The binder covers a helix of a bacterial GIY-YIG domain-containing protein, the loop leading into it, and an adjoining patch of basic residues beside the target's C-terminal tail.

Target sequence: MTFRFDDPSHLSEHGFAGFFTVQELQETRCRSVPSEPGVYLVVRPGTTPPIFLRGSIGGHFKDRDPTVTTEKLIDKWVESTSVLYIGKAGSLRNRLKQYMDFGLGKPVGHHGGRYIWQLEHSTLLQLCWKATPDQDPAFVESHLIQNFNQQHGRLPFANLRF

Starting nanobody: QVQLVESGGGSVQPGGSLRLSCVVSGYTLNDYHNGWFRQVPGKGLEWVSGISKKDGKAYYADSVKGRFTISQDNAKNTVYLQMNSLKPEDTAMYYCAAIEEGPGGDYSQLYWGKGTQVTVSS

Computed backbone of the complex, before any changes:
């Protein structure tokens, strides 16, 4: 059975939890996120066309500006899916804290998934996660990315390499 | 240049055994996660088993737990999948795979072999 990336209820049925906004996670310092290994998704509700910012709101880790051109963002955009990014973590809480801090402009290292910080209203994007205590999160992440690639012919919007 | 070459597939009766091998080059086994996926025609890709580079532990899908054993031999640059008590449902193309993690876990790069066919039928 093929995993579907365009339906939030399908994600929940397959063990994804949370669905807190970026804003909520930033305000609570990710206290709702388990400190377990696992995978996480960035989900964009709705079907409106994206609006890309000229500059990223993300942090300058090691003095590196995370901004990419609008042309690159348009090229990477994937239609007909809610999932913008697929990631993994040894500690979901620690990794998502880094991701949320990067989006607040702090100079922390979370370059994976950074394209979301050039979306207008990125604080309304949602995070969901699935703990993987009995599996290596790298294989779970790769399985998800491979299925996404098979369905859409390309990586999620904010995934840089496959 | 990362390469993975699978071998050891074939036809076997239900209850039989096969041992798949995957000879790798272009990386050191312990630097990547190594594992196996399979695909049945008309179905999606299914993860089978893997060895984590982080702790060296083997992990298995529930459908194969207790029947399959993954191992690797660093001296031979080879990943193995011992498949026992094979069932018709195990019929699939089996792919050896490696996962390279970027700095800080910012990305994953998946490398595949061309696969080896396993057919379980009377």
């Amino acid at each position: 059975m093929t995993f579907r990336f365009d339906d939030p209820s399908h994600l929940s049925e397959h063990g994804f939890a949370g669905f807190f906004t970026v804003q909520e996670l930033q305000e609570t310092r990710c206290r709702s996120v388990p400190s377990e290994p696992g995978v996480y998704l960035v989900v964009r509700p709705g079907t409106t066309p994206p609006i890309f910012l000229r500059g990223s709101i993300g942090g300058h880790f090691k003095d590196r500006d995370p901004t990419v051109t609008t042309e690159k963002l348009i090229d990477k955009w994937v239609e007909s899916t809610s999932v913008l990014y697929i990631g993994k973590a040894g500690s979901l809480r620690n990794r998502l804290k880094q991701y949320m801090d990067f989006g607040l402009g702090k100079p922390v290292g979370h370059h994976g998934g950074r394209y979301i910080w050039q979306l207008e209203h990125s604080t309304l994007l949602q995070l969901c996660w699935k703990a993987t205590p009995d599996q290596d999160p790298a294989f779970v992440e790769s399985h998800l990315i491979q299925n996404f690639n098979q369905q859409h012919g390309r990586l999620p919007f904010a995934n840089l390499r496959f | 240049q990362v390469q993975l070459v699978e071998s050891g597939g074939g036809s076997v009766q239900p209850g039989g055994s096969l041992r798949l091998s995957c000879v790798v080059s272009g990386y050191t086994l312990n630097d990547y996660h190594n594992g196996w996926f399979r695909q049945v025609p008309g179905k999606g890709l299914e993860w089978v088993s893997g060895i984590s580079k982080k702790d060296g532990k083997a992990y298995y899908a529930d459908s194969v737990k207790g029947r399959f054993t993954i191992s690797q031999d660093n001296a031979k640059n080879t990943v193995y999948l011992q498949m026992n008590s094979l069932k018709p449902e195990d019929t699939a193309m089996y792919y050896c795979a490696a996962i390279e993690e970027g700095p800080g876990g910012d990305y994953s790069q998946l490398y595949w072999g061309k696969g080896t066919q396993v057919t379980v039928s009377s």

Nothing here was made or assayed, so all structures and binding effects are predictions. Numbering is sequential along each chain, not by an antibody scheme.

At the outset, the binder's framework residues Phe37 and Trp47 lie against target Phe139 on the helix. CDR2 covers the target's Asp134 to Asp136 loop, and CDR3 reaches its Lys88, Arg95 and terminal Phe162. Each candidate is built from, and compared with, the best design so far, which I call the template.

## Candidate 1: G102T

For the G102T variant, predicted binding to the target improves. The CDR3 glycine has no lasting contact, whereas threonine rests against target Phe162. Covering that ring plausibly outweighs the loss of a contact between binder Leu45 and target Gln146. The edit enters the template.

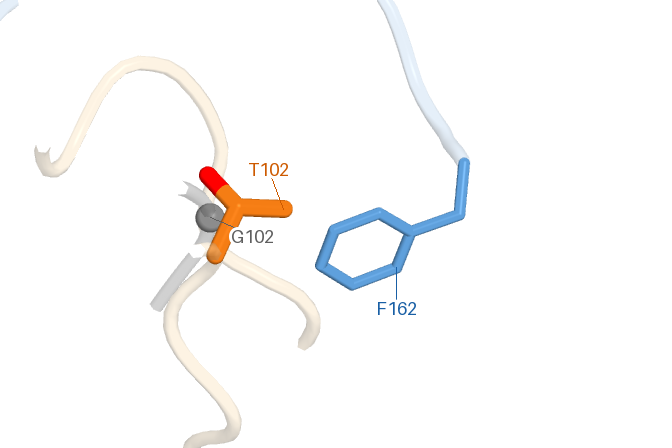
G102T beside target Phe162, with the old side chain in gray, the new one in orange and the target in blue. In every panel, a dashed line is a polar contact in that particular model; the discussion ignores those that don't recur across predictions.

## Candidate 2: G104Y and Y107F

If the binder undergoes G104Y and Y107F, both in CDR3, the complex is expected to form less readily. Position 104 merely goes from grazing target Arg95 to grazing Lys62. Position 107 trades its hydrogen bond to target Arg114 and packing against Leu160 and Phe162 for contact with Arg161, and binder Asp106 loses hold of target Gly112. This pair alone cannot apportion the blame, and neither edit is kept.

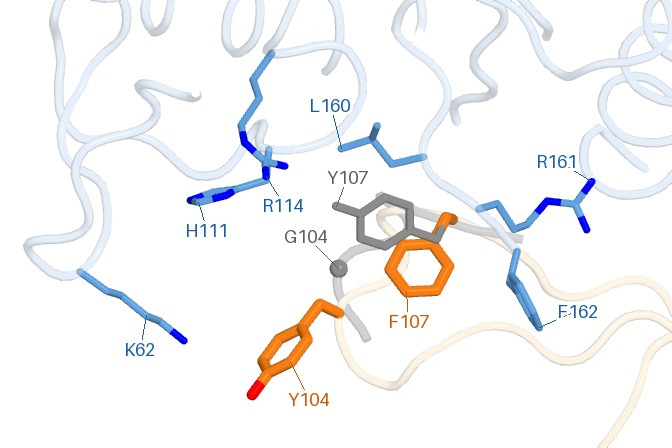
G104Y and Y107F with target Lys62, Arg114 and Leu160 to Phe162.

## Candidate 3: D106L and S108Y

Binding is modelled for D106L with S108Y, which together hurt it badly. In the template's CDR3, Asp106 forms a salt bridge with target Arg95 and hydrogen bonds to the backbone of His111 and Gly112, while Ser108 bonds to target Lys88 and Glu141. The variant cannot be placed reliably and is dropped. Lost charge, added bulk or both could be responsible.

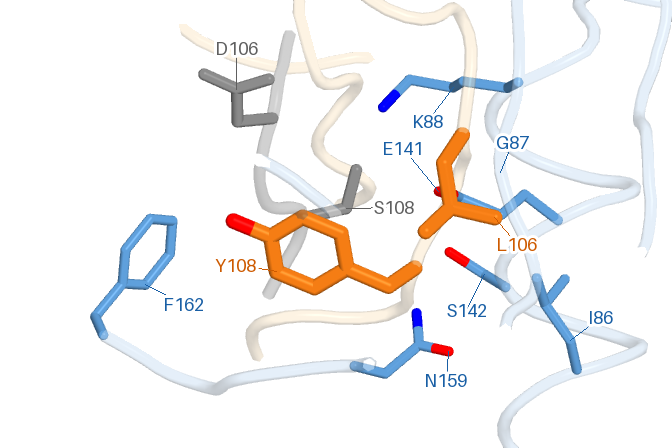
D106L and S108Y laid onto the template's pose, with target Lys88, Glu141, Ser142 and Phe162.

## Candidate 4: Y59A

So here's the deal with Y59A: it is predicted to bind far worse. Tyr59 in CDR2 lies along target Asp134, Gln135 and Asp136, and without it no convincing arrangement emerges. A methyl group is presumably too short to reach that loop, so tyrosine stays.

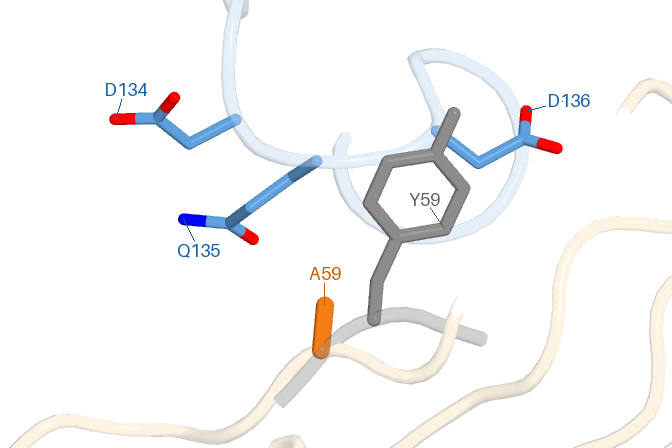
Y59A beside target Asp134, Gln135 and Asp136.

## Candidate 5: G35Y

G35Y is computed to be strongly unfavorable for binding. Gly35 in CDR1 just brushes target Phe139, and with tyrosine there the binder's placement becomes uncertain. I suspect the space beside Phe139 cannot hold another ring. The template stands.

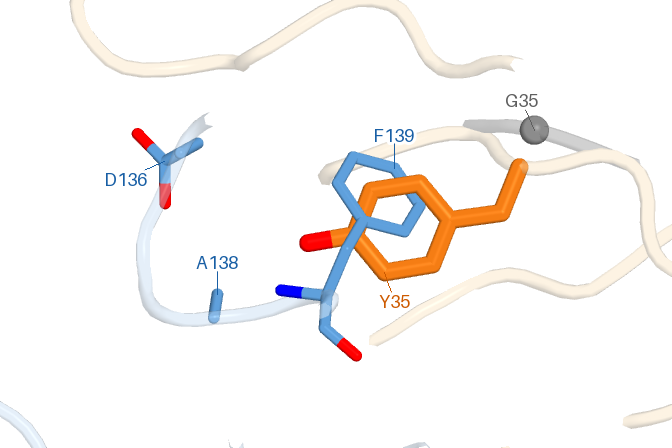
G35Y laid onto the template's pose, near target Asp136, Ala138 and Phe139.

## Candidate 6: E101D

For the E101D variant, modelled binding deteriorates. Glu101 in CDR3 lies against target Lys88 and forms a salt bridge with it, while aspartate only skims Lys88 and Ala138. The charge is the same, so the likely problem is reach, shortened by one methylene. Glutamate is retained.

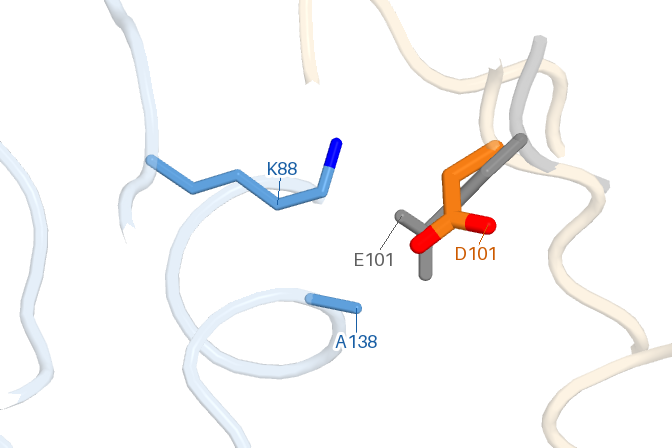
E101D with target Lys88 and Ala138.

## Candidate 7: S108R

With S108R, the complex is expected to form much less readily. The small CDR3 serine hydrogen-bonds to target Lys88 and Glu141, whereas the arginine variant has no dependable binding geometry. Arginine could in principle pair with Glu141, but it probably crowds the site and repels Lys88. The edit is discarded.

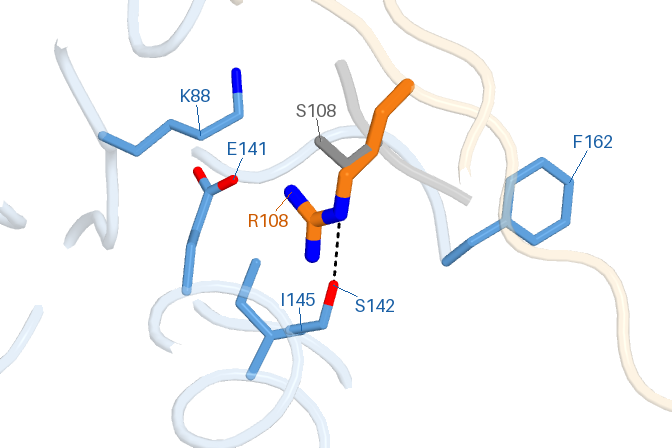
S108R among target Lys88, Glu141, Ser142, Ile145 and Phe162.

## Candidate 8: G50V

Binding is computed for G50V, which hurts it severely. Gly50 in CDR2 sits at the edge of contact with target Phe139, and valine leaves the complex poorly defined. A branched side chain may obstruct the helix's close approach. Glycine stays.

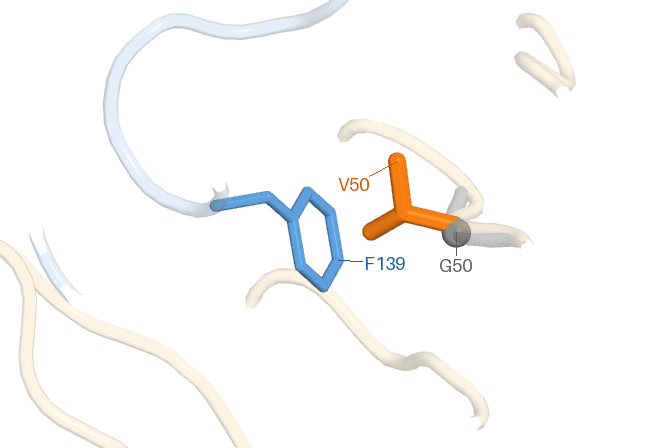
G50V laid onto the template's pose, beside target Phe139.

## Candidate 9: Y107F

Here's the story with Y107F alone: it is predicted to bind far worse. Without its hydroxyl, this CDR3 ring loses the hydrogen bond to target Arg114 and exchanges Phe162 for Arg161, keeping Leu160. The hydroxyl seems to position the ring as well as supply a bond, and tyrosine is retained. The contacts don't explain why the penalty is milder alongside G104Y.

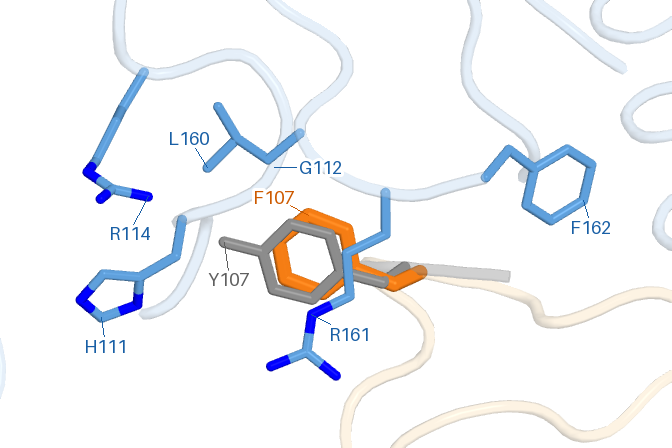
Y107F with target Arg114, Leu160, Arg161 and Phe162.

## Candidate 10: G35A

G35A is favorable for predicted binding. The new methyl sits against target Phe139, apparently fitting a gap too small for tyrosine. In the framework, Gln39 gains a hydrogen bond to target Gln150, and Leu45 meets target Gln146 and bonds through its backbone to Asn147. Binder Phe37 and Ile99 lose target Phe139 and Ala138 respectively, so the benefit may reflect a broader resettling. Ala35 joins the template.

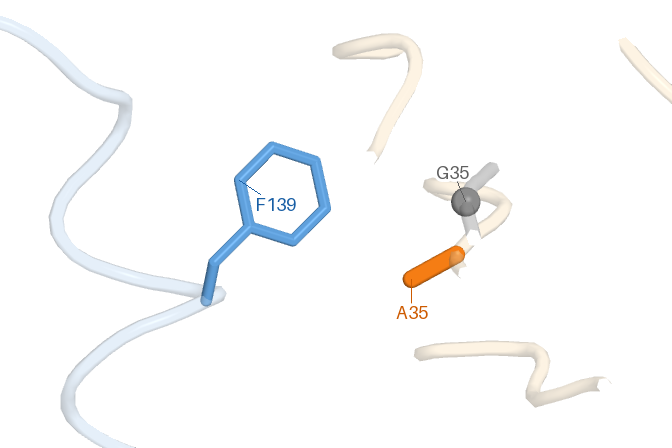
G35A beside target Phe139.

## Candidate 11: L110T

For the L110T variant, computed binding improves. Leucine in CDR3 simply leans on target Ser142, whereas threonine hydrogen-bonds to it, probably a better match for this polar spot. Binder Ile99 regains target Ala138, though binder Ser108 loses its bond to Lys88. Thr110 is carried forward.

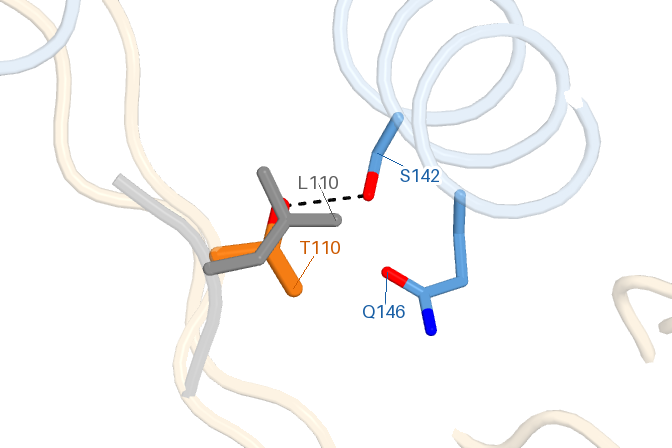
L110T with target Ser142 and Gln146.

## Candidate 12: A35G

If the binder undergoes A35G, the complex is expected to form about as readily. Position 35 largely lets go of target Phe139, but binder Phe37 picks that ring up again, which may compensate. The template keeps alanine.

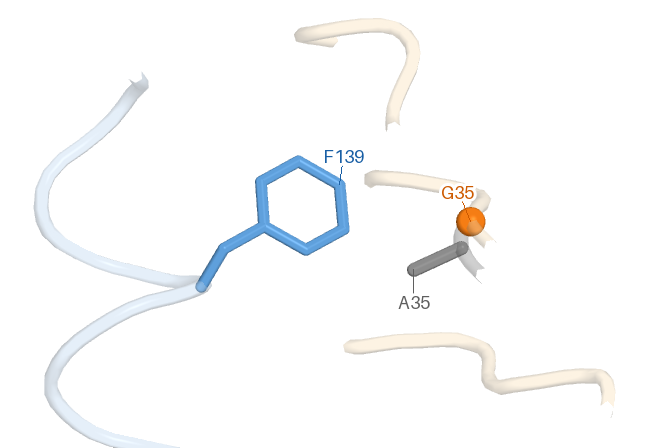
A35G beside target Phe139.

## Candidate 13: A97I

Binding is modelled for A97I, which neither helps nor hurts appreciably. At the base of CDR3, alanine makes no persistent contact and isoleucine only grazes target Ser142. Binder Phe37 gains target Ser142 and Gln146, and binder Leu45 gains Gln150, perhaps offset by Ile99 parting from target Ala138. The template is unchanged.

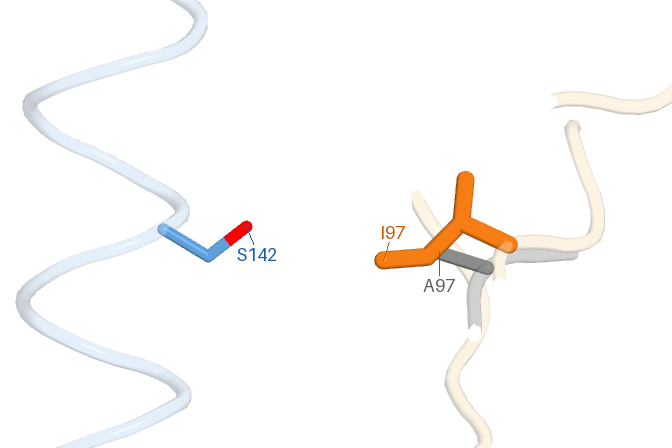
A97I near target Ser142.

## Candidate 14: A35G and A97I

So here's the deal with A35G and A97I together: the variant is predicted to bind better. Gly35 only brushes target Phe139, and Ile97 has no stable target partner. The gains lie in the framework, where Phe37 meets target Ser142 and Gln146, and Trp47 meets target His143. Since each edit alone is neutral, I infer that they cooperate, perhaps with glycine making room for isoleucine within the binder. Both enter the template.

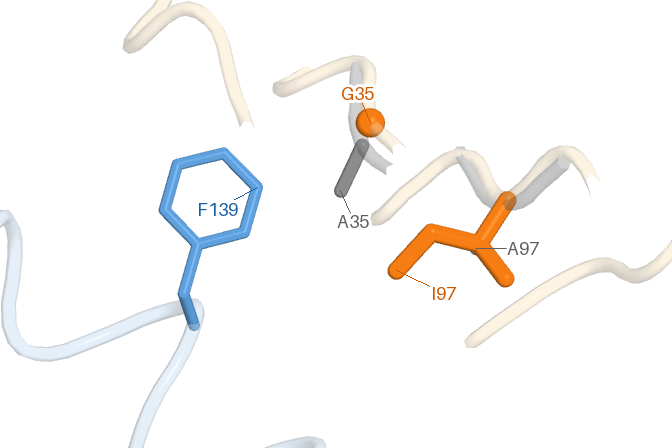
A35G and A97I with target Phe139.

## Candidate 15: I51V

I51V is essentially neutral for predicted binding. Either residue at this CDR2 position makes only glancing contact with target Phe139, so the extra carbon probably matters little to the interface. Isoleucine stays.

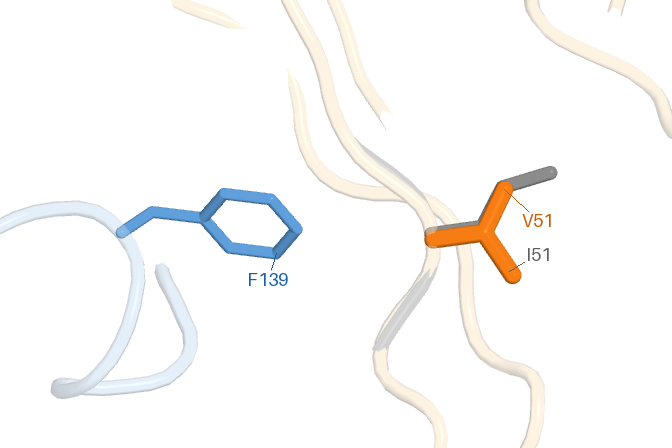
I51V near target Phe139.

## Candidate 16: Y59E

For the Y59E variant, modelled binding persists roughly unchanged. Tyrosine now rests on target Asp134 and Gln135; glutamate lies along Gln135, Asp136 and Phe139 and hydrogen-bonds to the Asp136 backbone. Taken with Y59A, this suggests that reaching the loop matters more than having a ring. The template keeps tyrosine.

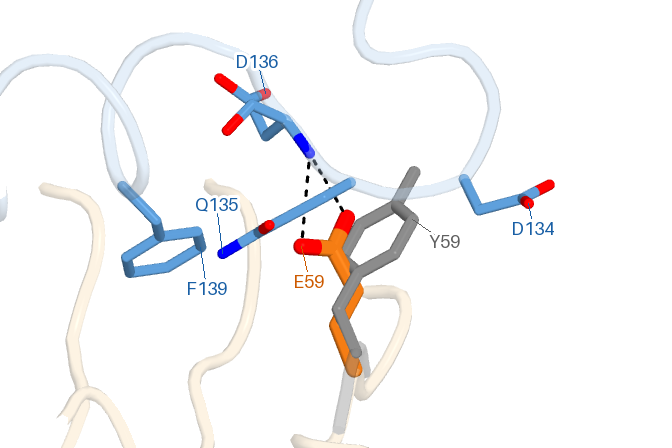
Y59E with target Asp134, Gln135, Asp136 and Phe139.

## Candidate 17: N34F and S52H

With N34F in CDR1 and S52H in CDR2, the complex is expected to form far less readily. Position 34 hardly reaches target Phe139 either way, while histidine gives up serine's hydrogen bond and close fit to target Asp136. The binder shifts: its His33 and Tyr59 take up Asp136, but its Phe37 leaves target Ser142, His143 and Gln146. Either edit could drive this, and both are dropped.

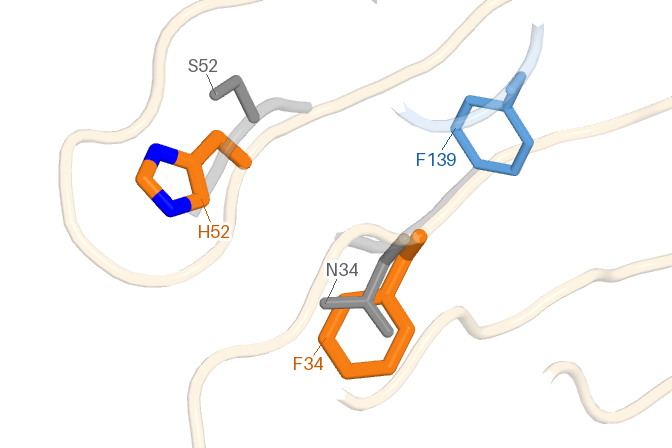
N34F and S52H near target Phe139, with the old binder laid onto the new pose.

## Candidate 18: H33N

Binding is computed for H33N, which makes little difference. Histidine in CDR1 covers target Ala138 and Phe139, and asparagine keeps only Phe139. Binder Glu101 adds packing against target Lys88, possibly balancing the loss. The edit is not adopted.

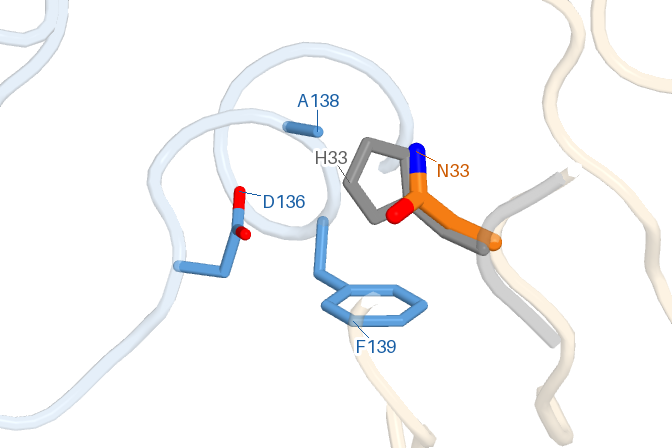
H33N with target Asp136, Ala138 and Phe139.

## The resulting design

The best design is candidate 14, predicted to bind far better than the start. It carries A97I, G102T and L110T, with position 35 back at glycine.

Final sequence: QVQLVESGGGSVQPGGSLRLSCVVSGYTLNDYHNGWFRQVPGKGLEWVSGISKKDGKAYYADSVKGRFTISQDNAKNTVYLQMNSLKPEDTAMYYCIAIEETPGGDYSQTYWGKGTQVTVSS

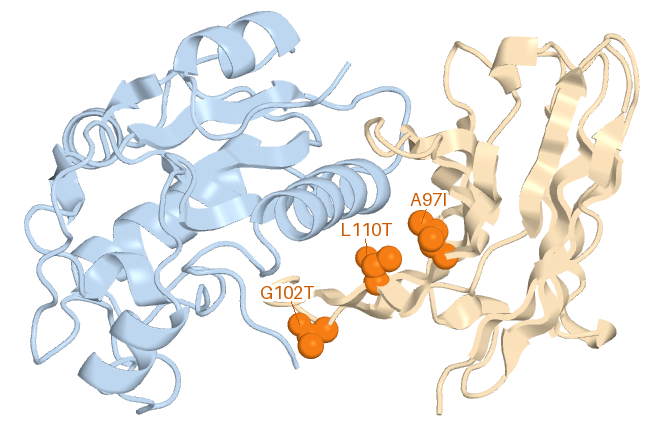
The final complex, with the target in pale blue, the binder in pale orange and side chains that differ from the start as orange spheres.

## What this target wants

Along the target helix, the predictions favor a hydrophobic and aromatic face built from binder Phe37, Leu45, Trp47, Ile99 and Trp112, with polar Thr110 and Gln39 bonding to target Ser142 and Gln150. Near target Phe139 they favor very small binder residues: glycine at 50, and glycine or alanine at 35, with glycine preferred when 97 is isoleucine.

Across the charged patch and tail, they favor closely matched CDR3 chemistry: long, acidic Glu101 for target Lys88, acidic Asp106 for target Arg95, small Ser108 for target Glu141, Thr102 against target Phe162, and the Tyr107 hydroxyl for target Arg114. At the target's Asp136 loop, they favor retaining binder Ser52 and a side chain at 59 long enough to make contact, whether tyrosine or glutamate. The support for Asp106 and Ser52 rests on contacts and paired edits only.

The predictions argue against bulk at binder positions 35, 50 and 108, shortening Glu101, cutting position 59 back to alanine, and removing the hydroxyl of Tyr107.